# Designing a nanobody against an IS200-like transposase domain

The target is a bacterial transposase IS200-like domain-containing protein.

Target sequence: MLACLILGVKCLKSHYHCVYKLTYHLVLVTKYRRECFTDDMLNRLEEIVRKSCEDWEIELLEFNGEADHVHLLLDMHPNIMPSKFINNLKTVTSRLLRKEYADHLQKFYWKPVLWTRAYCLLTTGGATIETIRQYIQNQDRPS

Starting nanobody, numbered sequentially rather than by an antibody scheme: EVQLVESGGGVVQPGGSLRLSCVASRIGVILYMPAWYRQTPGNQRDWLATILLNGETEYADSVKGRFTVSRDNAKNTVYLQMNSLRPEDTALYYCRDFVLNYWGQGTLVTVSS

A model of the two together, with the target as the first chain:
Amino acid sequence: MLACLILGVKCLKSHYHCVYKLTYHLVLVTKYRRECFTDDMLNRLEEIVRKSCEDWEIELLEFNGEADHVHLLLDMHPNIMPSKFINNLKTVTSRLLRKEYADHLQKFYWKPVLWTRAYCLLTTGGATIETIRQYIQNQDRPS
Amino acid sequence: EVQLVESGGGVVQPGGSLRLSCVASRIGVILYMPAWYRQTPGNQRDWLATILLNGETEYADSVKGRFTVSRDNAKNTVYLQMNSLRPEDTALYYCRDFVLNYWGQGTLVTVSS
Repeated sequence: MLACLILGVKCLKSHYHCVYKLTYHLVLVTKYRRECFTDDMLNRLEEIVRKSCEDWEIELLEFNGEADHVHLLLDMHPNIMPSKFINNLKTVTSRLLRKEYADHLQKFYWKPVLWTRAYCLLTTGGATIETIRQYIQNQDRPS
Repeated sequence: EVQLVESGGGVVQPGGSLRLSCVASRIGVILYMPAWYRQTPGNQRDWLATILLNGETEYADSVKGRFTVSRDNAKNTVYLQMNSLRPEDTALYYCRDFVLNYWGQGTLVTVSS
């Protein structure tokens, strides 16, 4: 609904930026697969992730997790490099969670780490998106 | 309904070797982020190794250098080669996939001394 074809120049130039979003299923896993997330930590992590997504103009469709990993469903513009976003997300979430939950996390980590280096990023097709949404919604949350 | 099926467990002497295998019960199910765990009675499952679809691996310190995780993408099978086994490696060994959140039933490894 933004298309504005005018014989002037400004509206036409806006039309040249036709944008497709791609839907991804992202899985992040804790370093050493430690079961360090509590339910409260996952709620806080979701807040941090939503803010980071907003800053990058990425739509967070679903977020959930268990004690040792999280699942995100993301819509992102194809000119975003996913690796850059994910590296930034891991850095910001690690810094904030380690600051805010230091007493808890020191039981699991003696170094300033949270995430393993490896992550899984899968593109999703339209027909499978709702299946993935329901899967993510049904994760077994920690206490 | 998909299950992961572990196999290759058994009884070995200390210093011995075993090779475990993990497959999905349904053809066409891809293991995107499989991992090996083990569990002793009364304890939580301990992570041992992960292998990504691209072949990258990561190991827990307790098994690094002794265990090797690998995969055969043509067979959609993940392996755990366990060398230099010790009595403390006695456990029920599980395969898991983080992306699809599937677990296996486990295969028992006993290192008797």

All structures and effects on binding described here are predicted by computation, and none is measured.

## The CDR3 loop

Round 1: What happens if the binder's CDR3 takes two changes, phenylalanine 98 to tryptophan and leucine 100 to phenylalanine?

Prediction: The variant scores below the starting design. Trp98 keeps the packing against target Val29, Arg33 and His69 and adds Asp68. Phe100 packs and forms a backbone hydrogen bond with target Tyr135, which leucine only grazes. However, binder Glu58 loses its salt bridge to target Lys31, which may offset these gains.

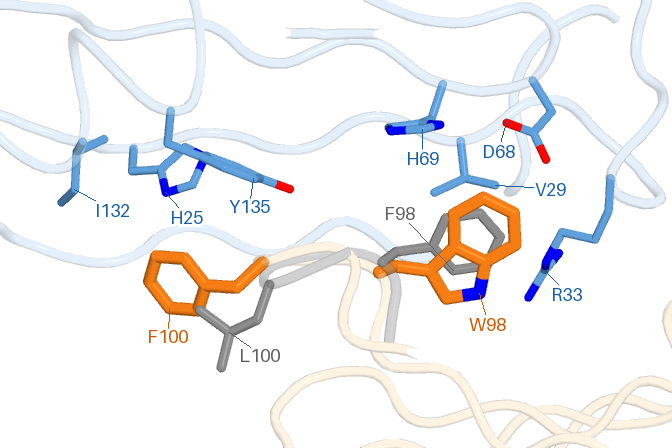
Phenylalanine 98 to tryptophan and leucine 100 to phenylalanine near target Arg33 and Tyr135, with old side chains gray, new ones orange and target residues blue. The close-ups each come from a single predicted structure, whose polar contacts are dashed; the description keeps to bonds found in a majority of the models.

Round 2: What does phenylalanine 98 to tryptophan do alone?

Prediction: It scores far below the start. The binder can no longer be placed reliably, so there are no new contacts to interpret. The larger ring may be hard to accommodate in this version of the binder.

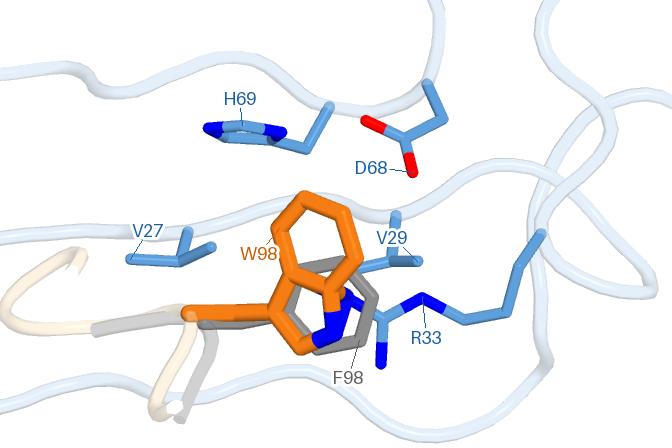
Phenylalanine 98 to tryptophan beside target Val29, Arg33 and His69.

Round 3: How about valine 99 to leucine with asparagine 101 to arginine?

Prediction: The modelled interface deteriorates sharply. Leu99 loses valine's contact with target Cys120, while Arg101 forms salt bridges with target Glu66 and Asp140. The binder shifts, and its Thr50 and Glu58 lose their polar bonds to target Arg33. The longer side chains may find new partners at CDR2's expense.

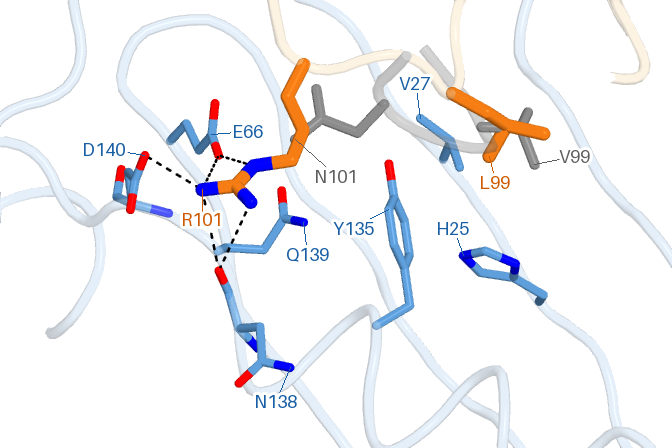
Valine 99 to leucine and asparagine 101 to arginine, with target Val27, Glu66, Tyr135 and Asp140.

## Around target Arg33, Glu66 and Asp68

Round 4: What if threonine 50 to aspartate, in CDR2, accompanies phenylalanine 98 to tryptophan?

Prediction: The pair scores above the start and becomes the best design so far. Asp50 turns a hydrogen bond with target Arg33 into a salt bridge, and Trp98 again reaches target Asp68. Binder Arg96 lets go of target Glu66, and binder Val99 of target Val27. Only Asp50 distinguishes this design from round 2, so its charge pairing probably makes the difference.

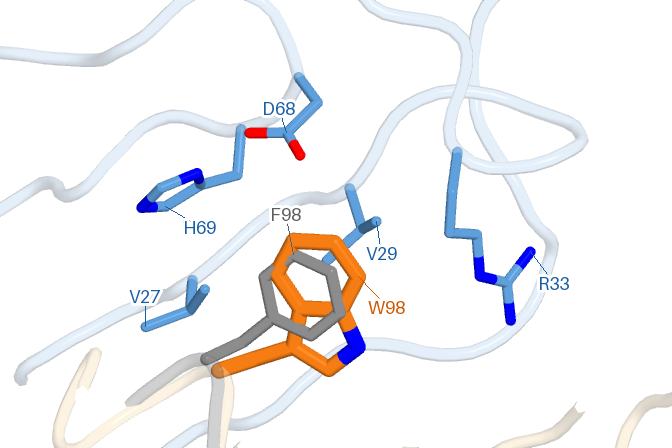
Phenylalanine 98 to tryptophan among target Val29, Arg33, Asp68 and His69.

Round 5: With Asp50 and Trp98 carried forward, how do arginine 96 to lysine and leucine 100 to asparagine fare in CDR3?

Prediction: Together they are predicted to destabilize the complex. Asn100 preserves a backbone hydrogen bond to target Tyr135, but Lys96 loses the salt bridge to target Asp68 and only brushes His69. Lysine keeps the charge, yet may lack arginine's reach and broad bonding tip.

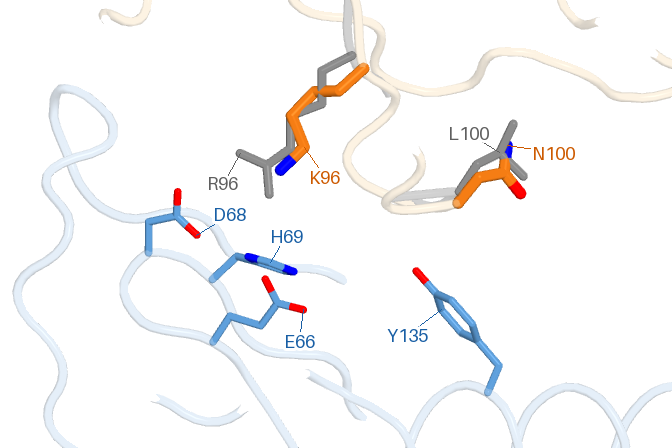
Arginine 96 to lysine and leucine 100 to asparagine near target Asp68, His69 and Tyr135.

Round 6: What follows from asparagine 101 to leucine?

Prediction: The modelled interface deteriorates. Hydrogen bonds to target Glu66 and Gln139 give way to packing against His69, Tyr135 and Gln139, plus a backbone bond to Tyr135. A nonpolar side chain seems a poor trade in this partly polar spot.

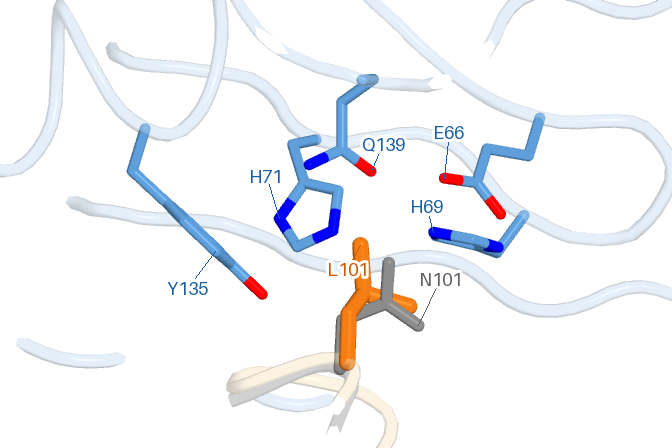
Asparagine 101 to leucine, with target Glu66, His69, Tyr135 and Gln139.

Round 7: Where do arginine 96 to leucine and asparagine 101 to aspartate lead?

Prediction: The variant falls far below the best design so far, and no dependable binding arrangement emerges. Leucine cannot form a salt bridge with target Asp68, and aspartate may repel target Glu66, but their effects cannot be separated.

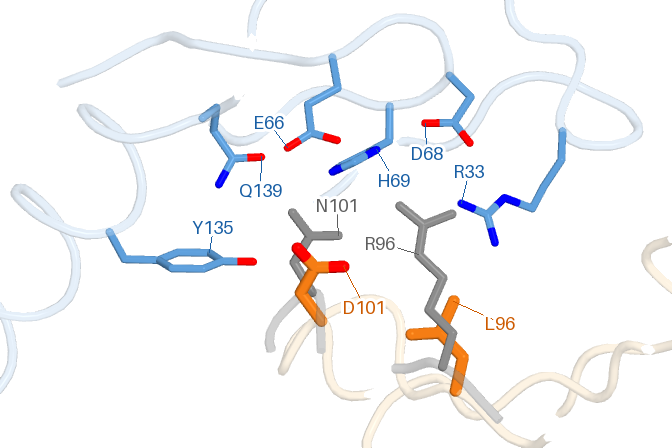
Arginine 96 to leucine and asparagine 101 to aspartate beside target Glu66, Asp68 and Gln139.

## CDR1 and the CDR3 contacts near target Tyr135

Round 8: What comes of glycine 28 to asparagine, in CDR1, with leucine 100 to phenylalanine?

Prediction: The modelled interface improves, and both changes are kept. Position 28 has no lasting contact with the target in either form. Phe100 retains the backbone bond to target Tyr135 and adds packing against it, while binder Val99 regains target Val27. Contact between aromatic residues is a plausible cause, though this round does not isolate it.

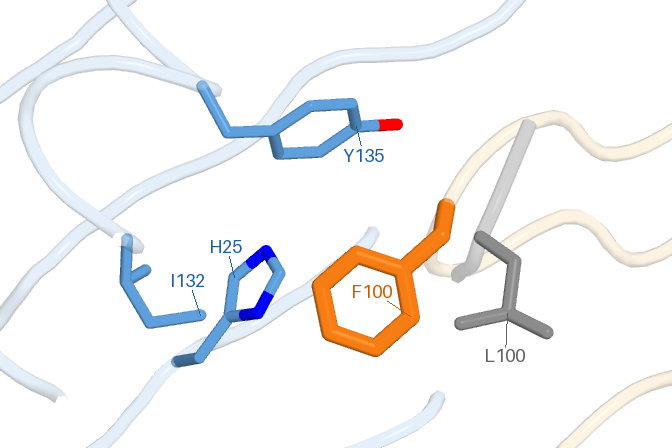
Leucine 100 to phenylalanine near target His25, Ile132 and Tyr135.

Round 9: What is the effect of proline 34 to valine, also in CDR1?

Prediction: The change is predicted to stabilize the complex and joins the best design so far. Neither residue steadily touches the target, although binder Val99 moves its packing from target Val27 to Leu122. The contacts do not clearly explain the gain; removing proline's constraint may let the loops settle differently.

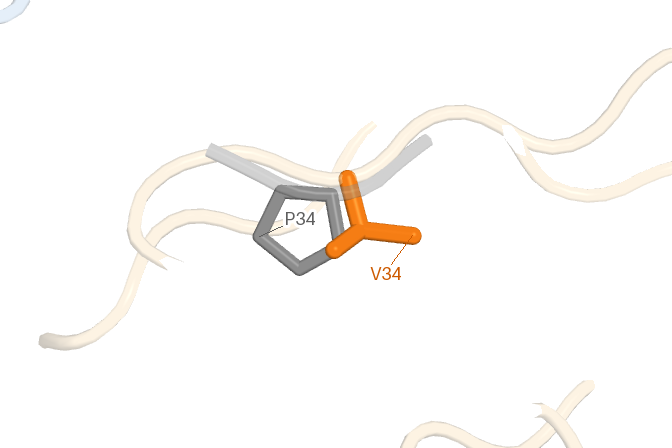
Proline 34 to valine, with no target residue near enough to draw.

Round 10: How does the design respond to valine 99 to proline and phenylalanine 100 to tyrosine?

Prediction: It scores far below the best design so far. Pro99 keeps valine's contacts and adds target His25 and Val27, and Tyr100 engages target Tyr135 as phenylalanine does. Binder Trp98 loses target Asp68, which hardly accounts for so large a drop. Backbone strain or a poorly accommodated hydroxyl could contribute.

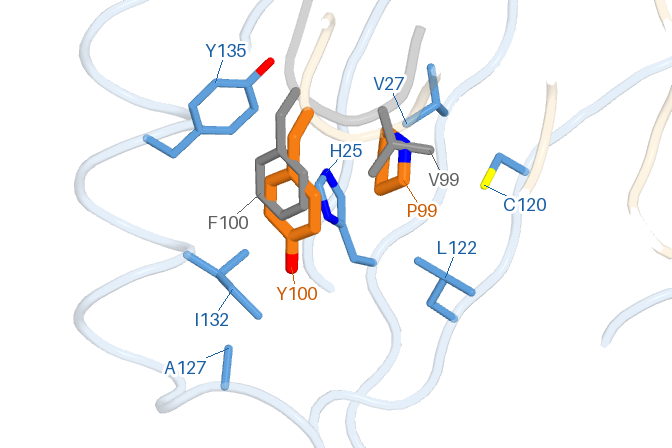
Valine 99 to proline and phenylalanine 100 to tyrosine, with target His25, Val27, Leu122 and Tyr135.

## The charged contacts of CDR2 and CDR3

Round 11: What if aspartate 50 to asparagine is paired with valine 99 to aspartate?

Prediction: The pair is predicted to destabilize the complex severely, leaving the binder's placement uncertain. The charge facing target Arg33 disappears, and a new one replaces a side chain that packs against target Cys120 and Leu122. Either could be costly.

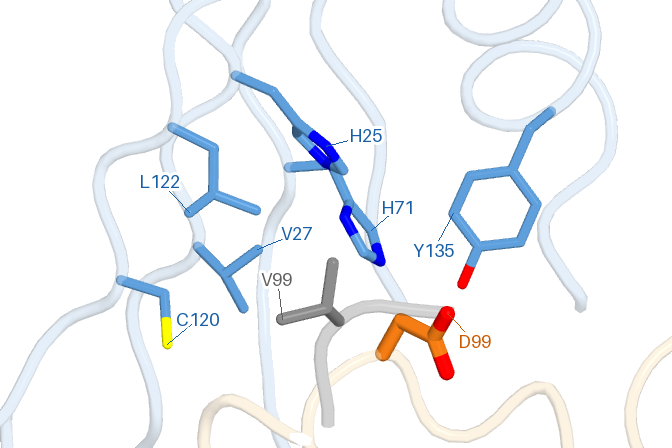
Valine 99 to aspartate, laid onto the earlier design's pose, near target Val27, Cys120 and Leu122.

Round 12: And aspartate 50 to asparagine by itself?

Prediction: This also scores far below the best design so far, again without a reliable placement. Asparagine is about the size of aspartate but neutral, which suggests that the charge paired with target Arg33 is what matters here.

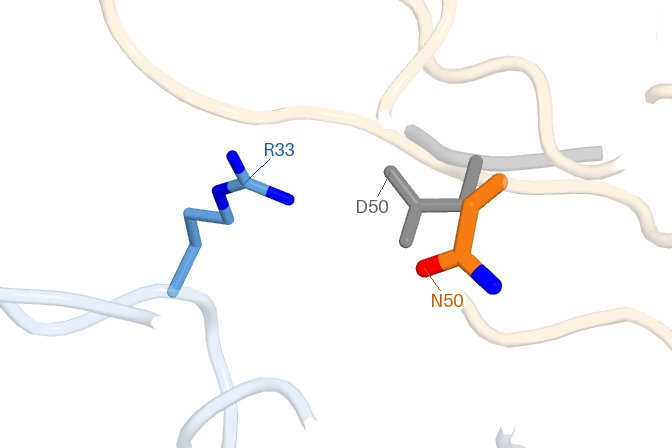
Aspartate 50 to asparagine beside target Arg33.

Round 13: How does arginine 96 to asparagine fare?

Prediction: The modelled interface deteriorates greatly. The short, neutral Asn96 loses the salt bridge to target Asp68 and finds no stable partner. Binder Trp98 also loses target His69, and binder Glu58 its bridge to target Lys31, so Arg96 may help position the wider interface.

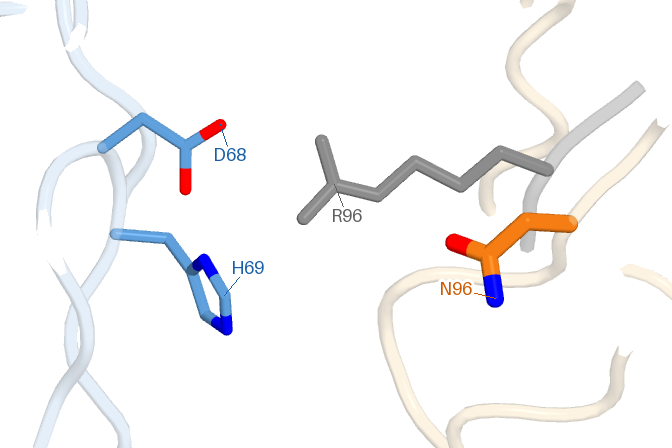
Arginine 96 to asparagine near target Asp68 and His69.

Round 14: What about arginine 96 to lysine with tryptophan 98 to leucine?

Prediction: The result lies far below the best design so far. Lys96 gives up target Asp68 and sits near the like charge of Arg33. Leu98 retains target Arg33 but loses Val29, Asp68 and His69. CDR2 gains contacts, including a salt bridge from binder Glu56 to target Lys31, but repulsion and lost packing probably outweigh them.

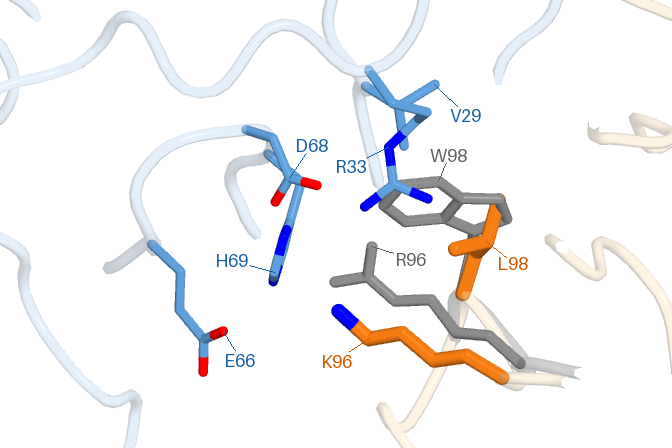
Arginine 96 to lysine and tryptophan 98 to leucine among target Val29, Arg33, Asp68 and His69.

## Packing against target Tyr135, Ala118 and Leu122

Round 15: What do phenylalanine 100 to isoleucine and asparagine 101 to glutamine do?

Prediction: They are predicted to destabilize the complex strongly. Ile100 only skims target Tyr135, losing the packing and backbone bond. Gln101 trades its backbone bond to that residue for hydrogen bonds to target His69, His71 and Gln139, and packs against His69 and Tyr135. These additions apparently cannot replace the original hold on the target's helix.

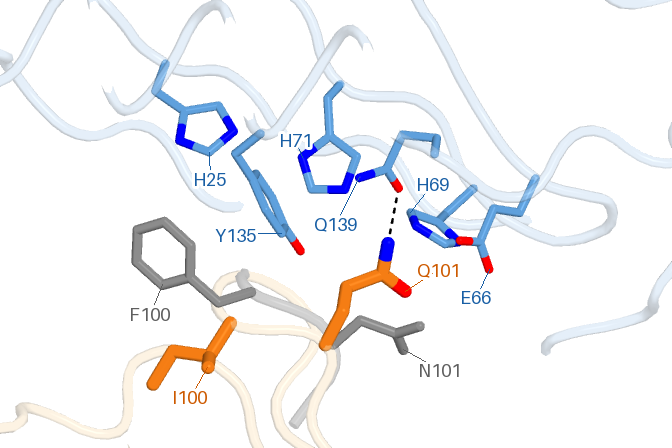
Phenylalanine 100 to isoleucine and asparagine 101 to glutamine, with target His69, His71, Tyr135 and Gln139.

Round 16: What happens with tyrosine 32 to leucine in CDR1 and leucine 52 to tyrosine in CDR2?

Prediction: The modelled interface deteriorates steeply. Leu32 loses the contact with target Leu122, perhaps because it is too short. Tyr52 still packs against target Ala118 and adds a hydrogen bond to Arg33, while binder Leu53 gains target Cys120. Either the lost ring at 32 or the extra bulk at 52 could be responsible.

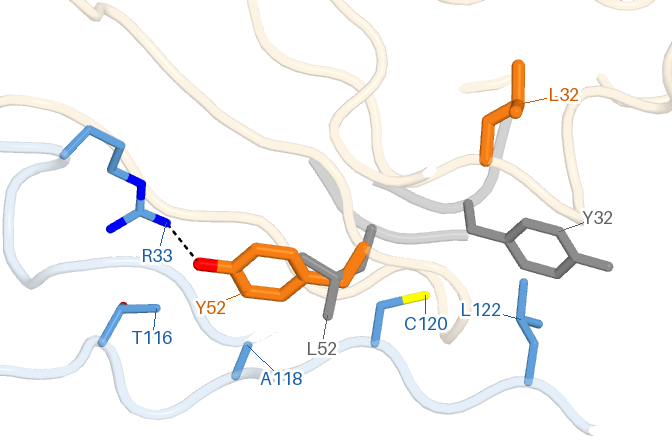
Tyrosine 32 to leucine and leucine 52 to tyrosine near target Arg33, Ala118 and Leu122.

Round 17: Where does phenylalanine 100 to proline leave the design?

Prediction: It scores far below the best design so far. Pro100 still packs against target Tyr135, but binder positions 99 and 100 both lose their backbone bonds to it, and Val99 slips from target Leu122 to Val27. Proline lacks an amide hydrogen and restricts the backbone, which probably disrupts this arrangement.

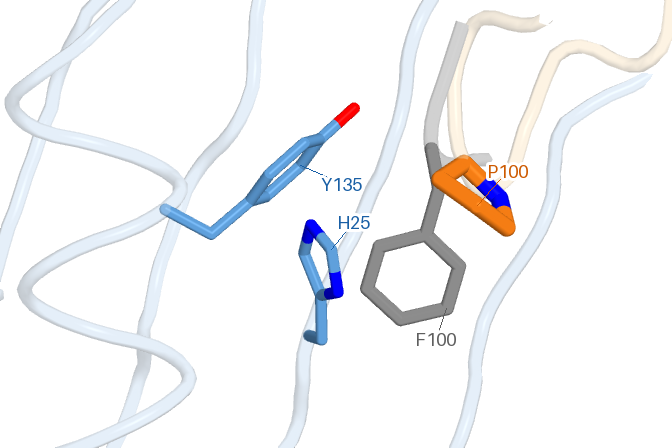
Phenylalanine 100 to proline beside target His25 and Tyr135.

Round 18: What results from phenylalanine 100 to leucine?

Prediction: The modelled interface deteriorates. Leucine keeps both the backbone bond and the packing with target Tyr135, so the contacts alone do not explain the drop. The flat ring may simply fit better, supporting a contribution from Phe100 in round 8.

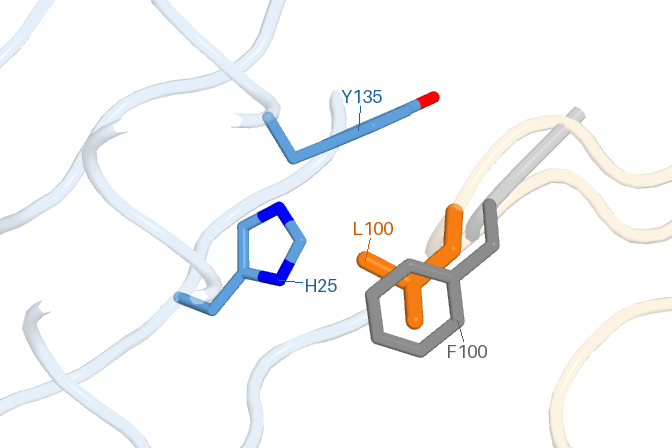
Phenylalanine 100 to leucine beside target His25 and Tyr135.

## The whole interface

The best design overall comes from round 9. It scores far above the start, and its interface is predicted with confidence. It carries glycine 28 to asparagine, proline 34 to valine, threonine 50 to aspartate, phenylalanine 98 to tryptophan and leucine 100 to phenylalanine.

Final sequence: EVQLVESGGGVVQPGGSLRLSCVASRINVILYMVAWYRQTPGNQRDWLADILLNGETEYADSVKGRFTVSRDNAKNTVYLQMNSLRPEDTALYYCRDWVFNYWGQGTLVTVSS

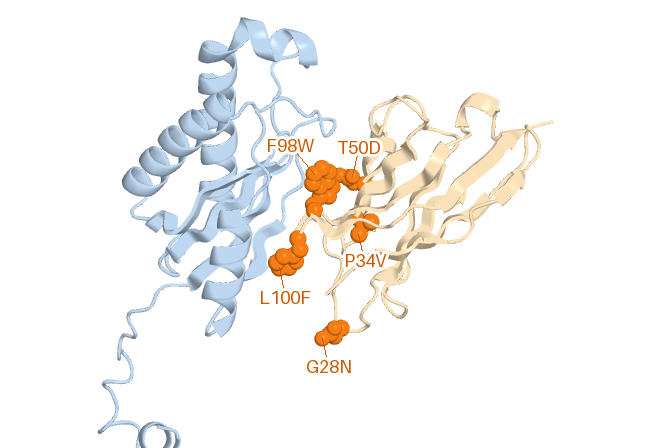
The final complex, with the target pale blue, the binder pale orange and side chains that differ from the start as orange spheres.

The predictions favor a binder that complements the target's charged loops, above all with aspartate at 50 for target Arg33 and arginine at 96 for target Asp68. Binder Glu58 adds salt bridges to target Lys31 and Arg33, and binder Glu56 to target Arg117.

For packing, they favor phenylalanine at 100 against target Tyr135, with backbone hydrogen bonds linking binder positions 99 to 101 to that residue. Tryptophan at 98 covers target Val29, Arg33, Asp68 and His69, but appears in improved designs only alongside Asp50. Binder Tyr32, Leu52 and Val99 cover target Ala118, Cys120 and Leu122, and no variant replacing them or Asn101 comes out ahead. Away from direct contact, valine is preferred to proline at 34.

The predictions argue against neutralizing positions 50 or 96, placing proline at 100 or putting leucine at 101. Lysine at 96, leucine at 98 and aspartate at 99 also look unfavorable, though each is seen only with another change. Extra contacts alone are a poor guide to predicted binding, especially when they cost the pairing with target Arg33 or the backbone bonds to target Tyr135.